The target is the secreted effector protein PipB2 from Alphaproteobacteria, or possibly one domain of it.

Target sequence: MLKYLSYIYIIIMVLTTSSYTYAYNENDLNKLLQNNECINCDLSEADLKKLNLVGANLEGSNLDKANLWRANLEGANLTNCSFEGANLRRVNLQNTNLDNSSFRWAIIRHALMDGATARNTDFRKAGIRKTSFKNVILCNSNMKYGIDNSGCEK

The site has two parts: a largely hydrophobic N-terminal helix, and a more polar surface formed by a short helix and nearby loops. The binder is an 88-residue, three-helix minibinder whose third helix reaches across both.

Starting sequence: NDDEKEKKKIKAVVKFIKDLIKMLKEIFKESKSKKLKKLIKKLVKQLKKIIEKAKKGMNLSAALNMLRNAVRKYLPKVYIEMLKEYAQ

Structure prediction before any mutation:
């Protein structure tokens, strides 16, 4: 038992006594990773690259400047989210609900978006090269070219 | 390259978690404290979940975040209960 006390103490000192700060809330990130759900969470600047987040519920969450490179968010509830400045390159957003979200200054290159809805969603200043919005409902969304009202009757 | 380097680091984290689980199970077997055993069960459950998630494509930062949260929540309490039992 005494031998294990020393190891446990060292593990505690190494892993729990750091004085660094994260932009995201560590408990919120843990909730997402454990339960695939984090409503109204602070996930800003979190490293979520390559994660399997299929069907995740992230409603109302802050994902500003988060790294979502090649993450799979297929079927996720992303309503009322902020992705301002986020890295969404090669992300899978197929069949997501993006309604009332912001992607200002986000990088959405080579993303998959077929079947997504993005009503009342802000894409101004987003890098959208190599990403098709052809099969996306964009009703009342701010695009680089102006407000797009396609798909409002769906 | 960077993907291979990160995969190698994740494997090292998983190995560390497996070794920690093994140590906790030995403490569980030797303890007579119901409180200590209950804490160890909760911590081991969380640690096993990290291993399962790592198989599904977790990144290094996510794995370390889950580990820090599990350790921060339970391990200091485990340490205190071990000290109480040792003192008896």
């Amino acid at each position: 038992m005494l031998k294990y006390l020393s190891y446990i103490y060292i593990i505690i000192m190494v892993l729990t006594t750091s004085s660094y700060t994260y932009a995201y809330n560590e408990n919120d990130l843990n909730k997402l990773l454990q339960n695939n759900e984090c409503i109204n969470c602070d996930l800003s600047e979190a490293d979520l690259k390559k994660l399997n987040l299929v069907g995740a519920n992230l409603e109302g969450s802050n994902l500003d400047k988060a790294n979502l490179w090649r993450a799979n968010l297929e079927g996720a509830n992303l309503t009322n989210c902020s992705f301002e400045g986020a890295n969404l390159r090669r992300v899978n957003l197929q069949n997501t609900n993006l309604d009332n979200s912001s992607f200002r200054w986000a990088i959405i290159r080579h993303a998959l978006m077929d079947g997504a809805t993005a009503r009342n969603t802000d894409f101004r200043k987003a890098g959208i090269r190599k990403t098709s919005f052809k099969n996306v409902i964009l009703c009342n969304s701010n695009m680089k070219y102006g407000i797009d009202n396609s798909g409002c009757e769906k | 390259n960077d993907d291979e380097k990160e995969k190698k680091k994740i494997k090292a984290v998983v190995k560390f978690i497996k070794d920690l689980i093994k140590m906790l199970k030995e403490i569980f077997k030797e303890s007579k404290s119901k409180k200590l055993k209950k804490l160890i069960k909760k911590l081991v459950k969380q640690l096993k979940k990290i291993i399962e998630k790592a198989k599904k494509g977790m990144n290094l930062s996510a794995a370390l975040n889950m580990l820090r949260n599990a350790v921060r929540k339970y391990l200091p309490k485990v340490y205190i209960e071990m000290l109480k039992e040792y003192a008896q």

All structures and binding outcomes here are computed predictions, not experimental measurements. Each design makes substitutions in the best binder so far, called the template.

## Design 1: Lys49Asp and Arg68Tyr

Binder Lys49 hydrogen-bonds to target Gln34, while Arg68 contacts target Tyr20 and Tyr22 and forms a salt bridge with target Glu26. The substitutions are predicted to destabilize the complex severely and are dropped. No reliable pose emerges. Losing the salt bridge is a plausible cause, but either change could be responsible.

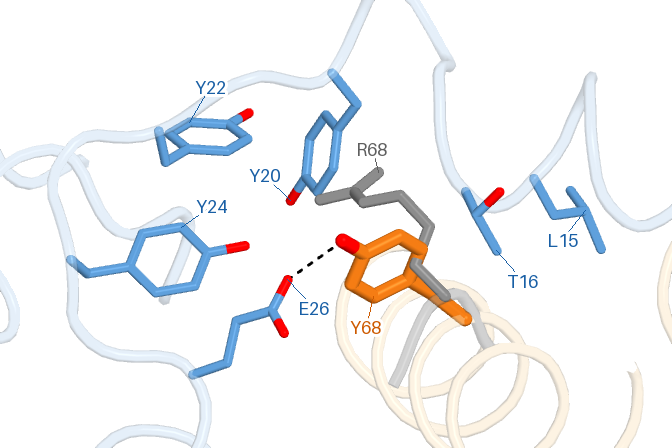
Arg68Tyr, with the old side chain in gray, the new in orange, and target residues including Tyr20, Tyr22 and Glu26 in blue. Each close-up shows one of several predicted models, with close polar atoms joined by dashes; the description keeps to bonds found in a majority of the models.

## Design 2: Phe16Asn and Tyr86Arg

Binder Phe16 rests on target Ile11, and Tyr86 on target Leu2. This variant is modelled as a badly compromised binder, so the template stays. Its placement is uncertain, perhaps because polar side chains suit these aliphatic partners poorly.

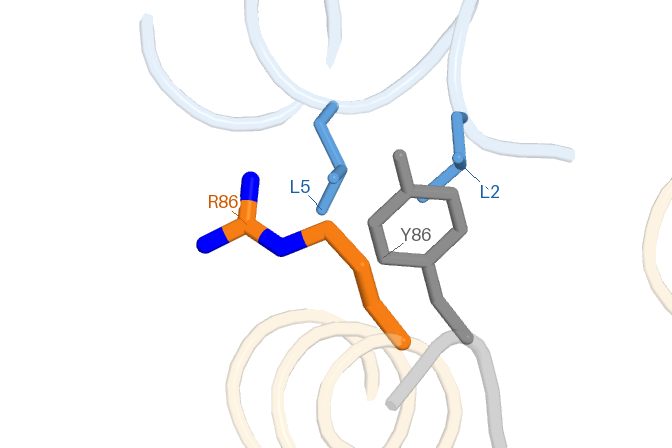
Tyr86Arg beside target Leu2 and Leu5.

## Design 3: Met82Ile

Binder Met82 lies against target Tyr4, Leu5 and Ile8. The substitution is predicted to enhance affinity and enters the template. Ile82 contacts target Met1 and Leu5. A stiffer, branched side chain may suit the end of this helix, although the contacts, some lost elsewhere, do not explain the gain.

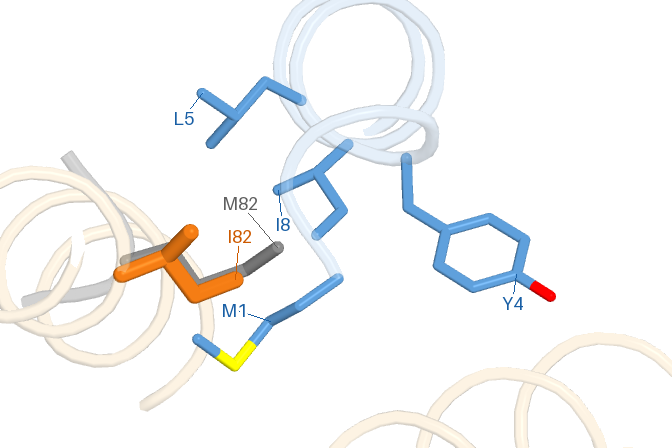
Met82Ile with target Met1, Tyr4, Leu5 and Ile8.

## Design 4: Lys49Tyr and Asn65Tyr

Binder Lys49 bonds to target Gln34; Asn65 hydrogen-bonds to the target's Glu26 backbone and touches its Leu29. The modelled complex is strongly destabilized, and neither substitution is kept. With no dependable pose, I can only suspect that bulky rings disrupt these polar contacts.

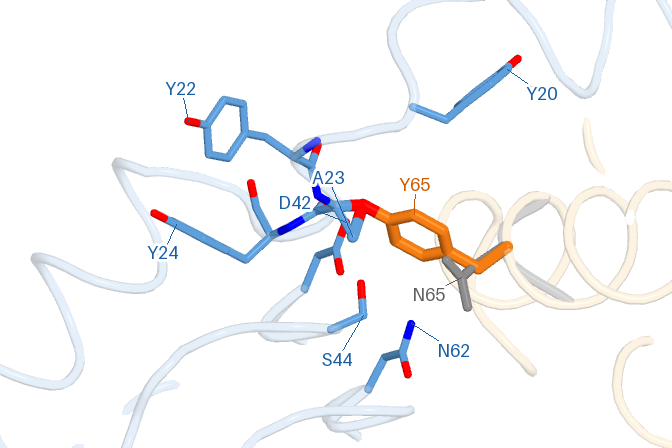
Asn65Tyr, with the old binder superposed on the new pose, near target Tyr22, Tyr24 and Asp42.

## Design 5: Glu30Leu and Met58Leu

Binder Glu30 touches target Met1 and hydrogen-bonds to its backbone, while Met58, in a loop, meets target Leu33. The variant behaves as an improved binder in the prediction and becomes the template. Leu30 still touches target Met1, Leu58 only grazes target Leu51, and binder Lys53 regains contact with target Gln34. Neither substitution can be credited alone.

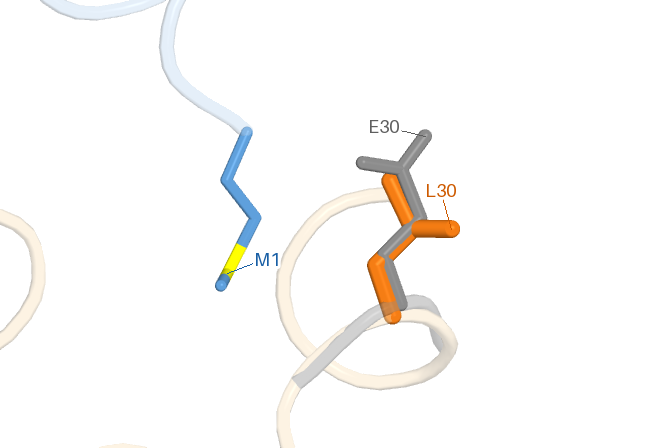
Glu30Leu beside target Met1.

## Design 6: Phe16Thr

Phe16, on the binder's first helix, covers target Ile11. The substitution is predicted to lower affinity and is discarded. Thr16 makes no lasting target contact, which suggests that this position needs a large hydrophobic side chain to reach across.

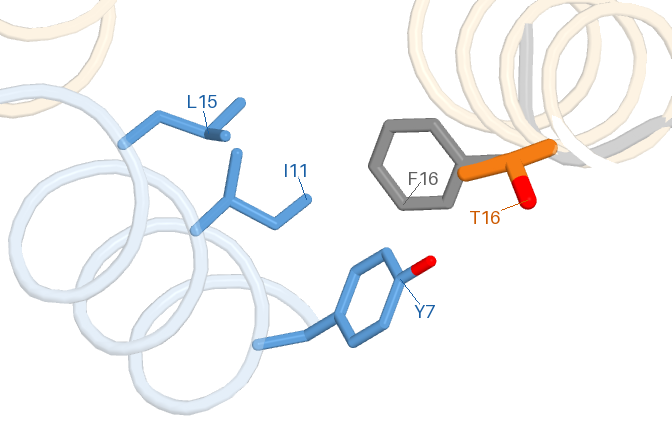
Phe16Thr with target Tyr7, Ile11 and Leu15.

## Design 7: Arg68Lys and Leu83Phe

Binder Arg68 contacts target Leu15, Tyr22 and Glu26, and Leu83 sits on target Leu5. The pair destabilizes the computed complex, so the template stands. Lys68 keeps only the salt bridge to target Glu26, and Phe83 scarcely meets target Leu5. Charge alone may not replace arginine's broad guanidinium group, though the poorer packing at 83 could also matter.

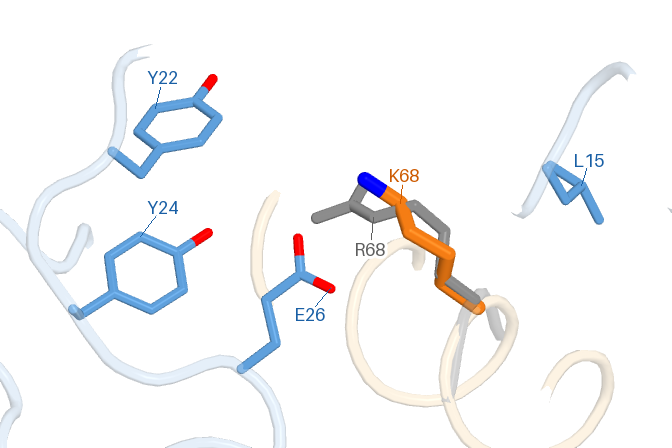
Arg68Lys with target Leu15, Tyr22, Tyr24 and Glu26.

## Design 8: Asn59Arg and Leu75Tyr

Binder Asn59 hydrogen-bonds to the backbone of target Asp47 and Lys49, while Leu75 nestles among target Ile8, Ile11 and Ile12. The prediction is a severely compromised binder, which is set aside. No convincing pose remains. Tyrosine may crowd the isoleucines, or arginine may be too long to preserve the backbone bonds.

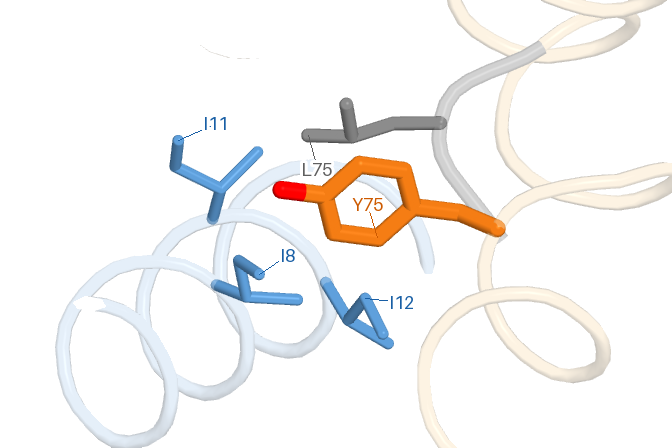
Leu75Tyr against target Ile8, Ile11 and Ile12.

## Design 9: Leu58Tyr

Binder Leu58 only brushes target Leu51. The substitution is computed to be affinity-lowering, and leucine stays. Tyr58 grazes target Lys50, binder Lys53 and Met66 lose their packing against target Gln34, and binder Asn65 loses its backbone bond. The ring probably shifts how the binder sits on the polar surface.

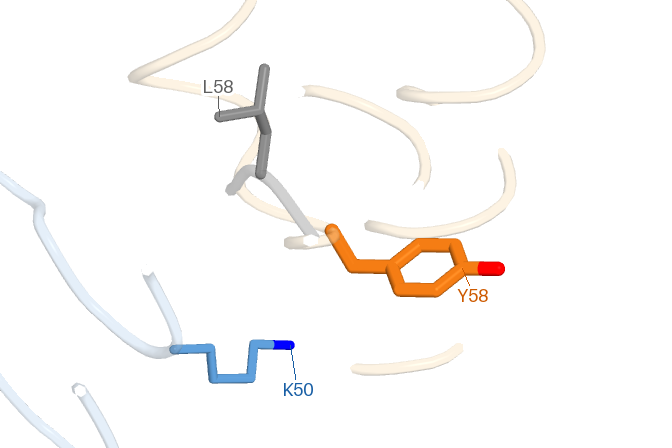
Leu58Tyr near target Lys50, with the old binder superposed on the new pose.

## Design 10: Leu58Ala and Asn65Phe

Binder Leu58 skims target Leu51, and Asn65 meets the target's Glu26 backbone and Leu29. The pair is predicted to destabilize the complex and is not kept. Ala58 just reaches target Lys50. Phe65 spreads over target Glu26, Leu29, Asn30 and Leu33 without the hydrogen bond. The added packing apparently cannot offset that loss, the smaller residue at 58, or both.

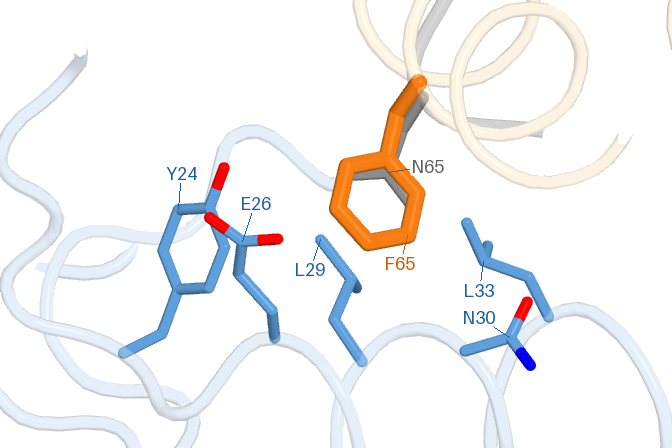
Asn65Phe with target Glu26, Leu29, Asn30 and Leu33.

## Design 11: Met23Ile

Binder Met23 lies across target Tyr4, Tyr7 and Ile8. The variant is modelled as roughly equivalent to the template, which is retained. Ile23 keeps both tyrosines but loses target Ile8, so that particular contact seems dispensable.

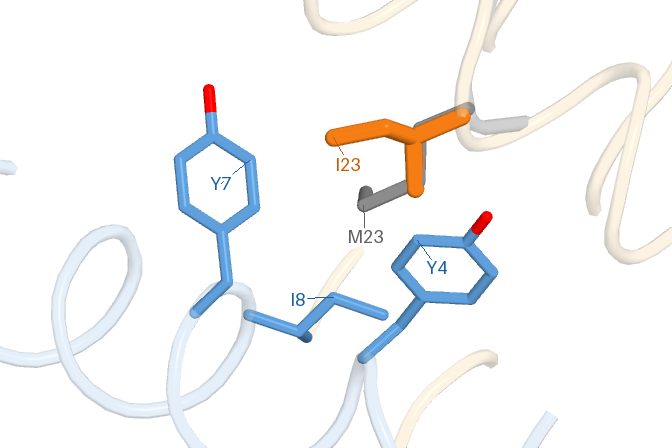
Met23Ile with target Tyr4, Tyr7 and Ile8.

## Design 12: Leu58Ala and Tyr86Gln

Binder Leu58 lightly touches target Leu51, and Tyr86 covers target Leu2. Predicted affinity falls, leaving the template in place. Gln86 contacts target Met1 and Leu2, Ala58 grazes target Lys50, and binder Gln46, Lys53 and Met66 lose contacts with target Gln34. Every replacement of Leu58 costs some contact with that glutamine, hinting that the loop residue helps position the binder.

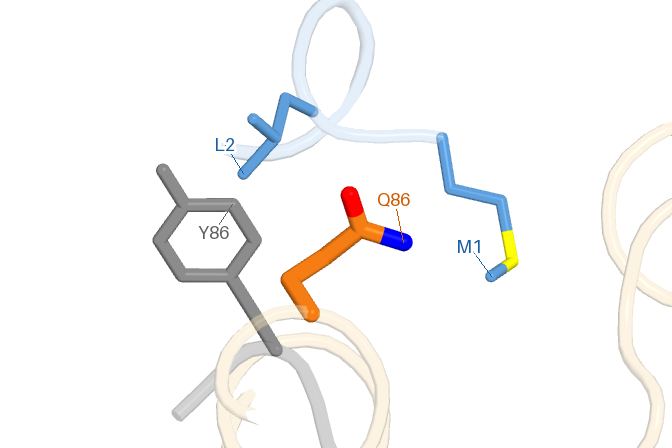
Tyr86Gln beside target Met1 and Leu2.

## Design 13: Leu30Glu and Asn69Val

Binder Leu30 touches target Met1, while Asn69 bonds to the target's Glu26 backbone and meets its Asn30. The substitutions stabilize the predicted complex, and both enter the template. Glu30 recovers its hydrogen bond to target Met1, and Val69 rests against target Glu26 and Asn30. The gain could reflect the restored bond, valine's compact packing, or both.

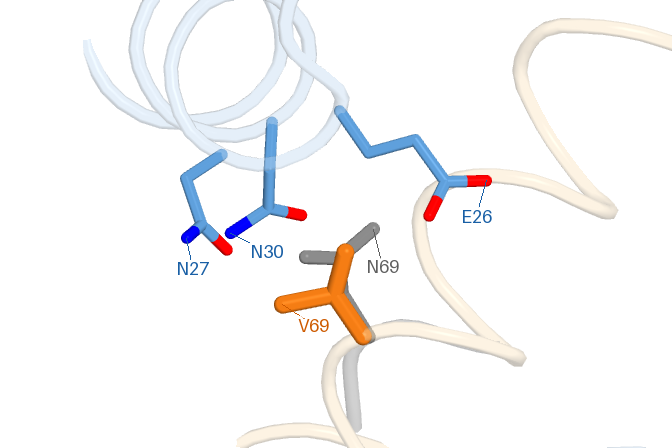
Asn69Val with target Glu26, Asn27 and Asn30.

## Design 14: Arg68Ser and Val71Met

Binder Arg68 engages target Tyr22 and Glu26, and Val71 touches target Leu15. The variant is expected to be a weaker binder and is dropped. Met71 now also reaches target Ile11, but Ser68 merely brushes target Leu15. Losing arginine's salt bridge and hydrogen bond probably outweighs the extra packing.

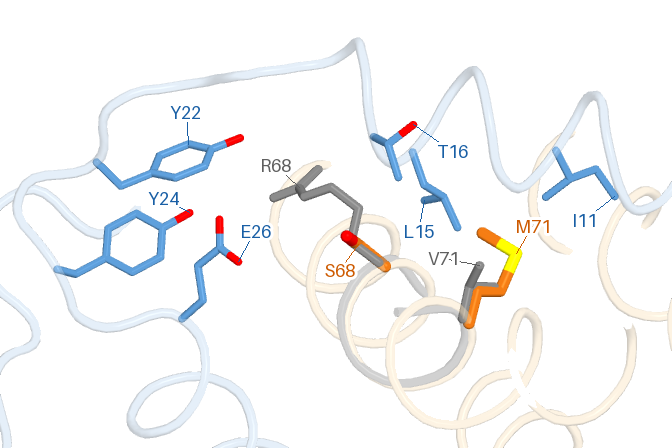
Arg68Ser and Val71Met with target Ile11, Leu15, Tyr22 and Glu26.

## Design 15: Tyr79Phe and Glu85Trp

Binder Tyr79 sits among target Leu5, Ile8, Tyr9 and Ile12, and Glu85 touches target Met1. The pair is predicted to roughly preserve affinity, and the template is unchanged. Both new residues keep the same partners, suggesting that position 79 works through its ring rather than its hydroxyl.

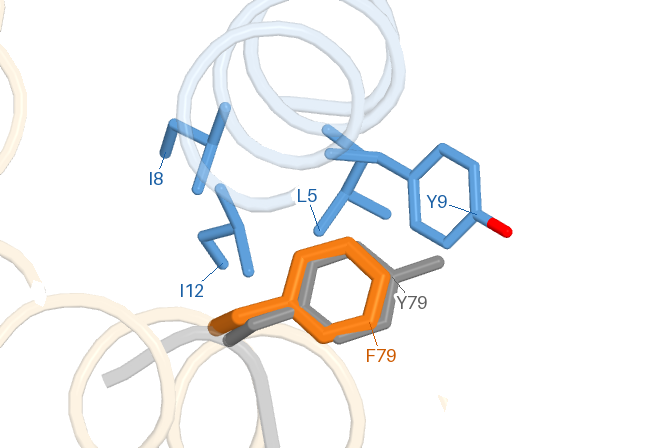
Tyr79Phe with target Leu5, Ile8, Tyr9 and Ile12.

## Design 16: Ser31Thr and Asn65His

Binder Ser31, in a loop, hardly reaches target Met1, and Asn65 contacts target Glu26 and Leu29. The computed complex is destabilized, so neither substitution is adopted. Thr31 settles against target Met1, while His65 keeps the backbone bond and adds target Asn30. Binder Glu6 switches its salt bridge from target Lys49 to Lys50. These contacts do not clearly explain the decline, though a ring at 65 may fit poorly.

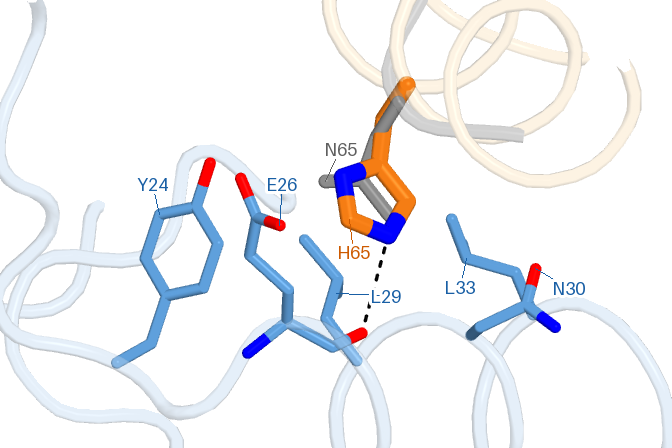
Asn65His with target Glu26, Leu29 and Asn30.

## The final design

Design 13 is the best overall and is predicted to bind far better than the start. It carries Met58Leu, Asn69Val and Met82Ile, with position 30 back at glutamate.

Final sequence: NDDEKEKKKIKAVVKFIKDLIKMLKEIFKESKSKKLKKLIKKLVKQLKKIIEKAKKGLNLSAALNMLRVAVRKYLPKVYIEILKEYAQ

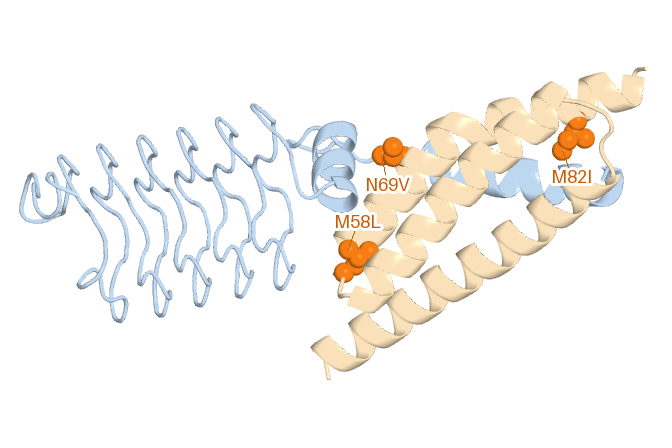
The final complex, with the target in pale blue, the binder in pale orange, and the side chains from Met58Leu, Asn69Val and Met82Ile as orange spheres.

## What this target wants

Along the target's N-terminal helix, the predictions favor a hydrophobic binder face: a large side chain at 16, leucines at 75 and 83, an aromatic ring at 79, isoleucine at 82, and methionine or isoleucine at 23.

On the polar surface, they favor binder Arg68 against target Tyr22 and Glu26, asparagines at 59 and 65 to bond to the target backbone, and a compact valine at 69. Leucine is preferred at binder position 58, perhaps because it preserves the contacts around target Gln34.

The predictions disfavor small polar residues at binder position 16, rings at 65, tyrosine or alanine at 58, and replacing binder Lys49, Arg68 or Tyr86. Only positions 16, 23, 58 and 82 are tested singly, so the other preferences are more tentative.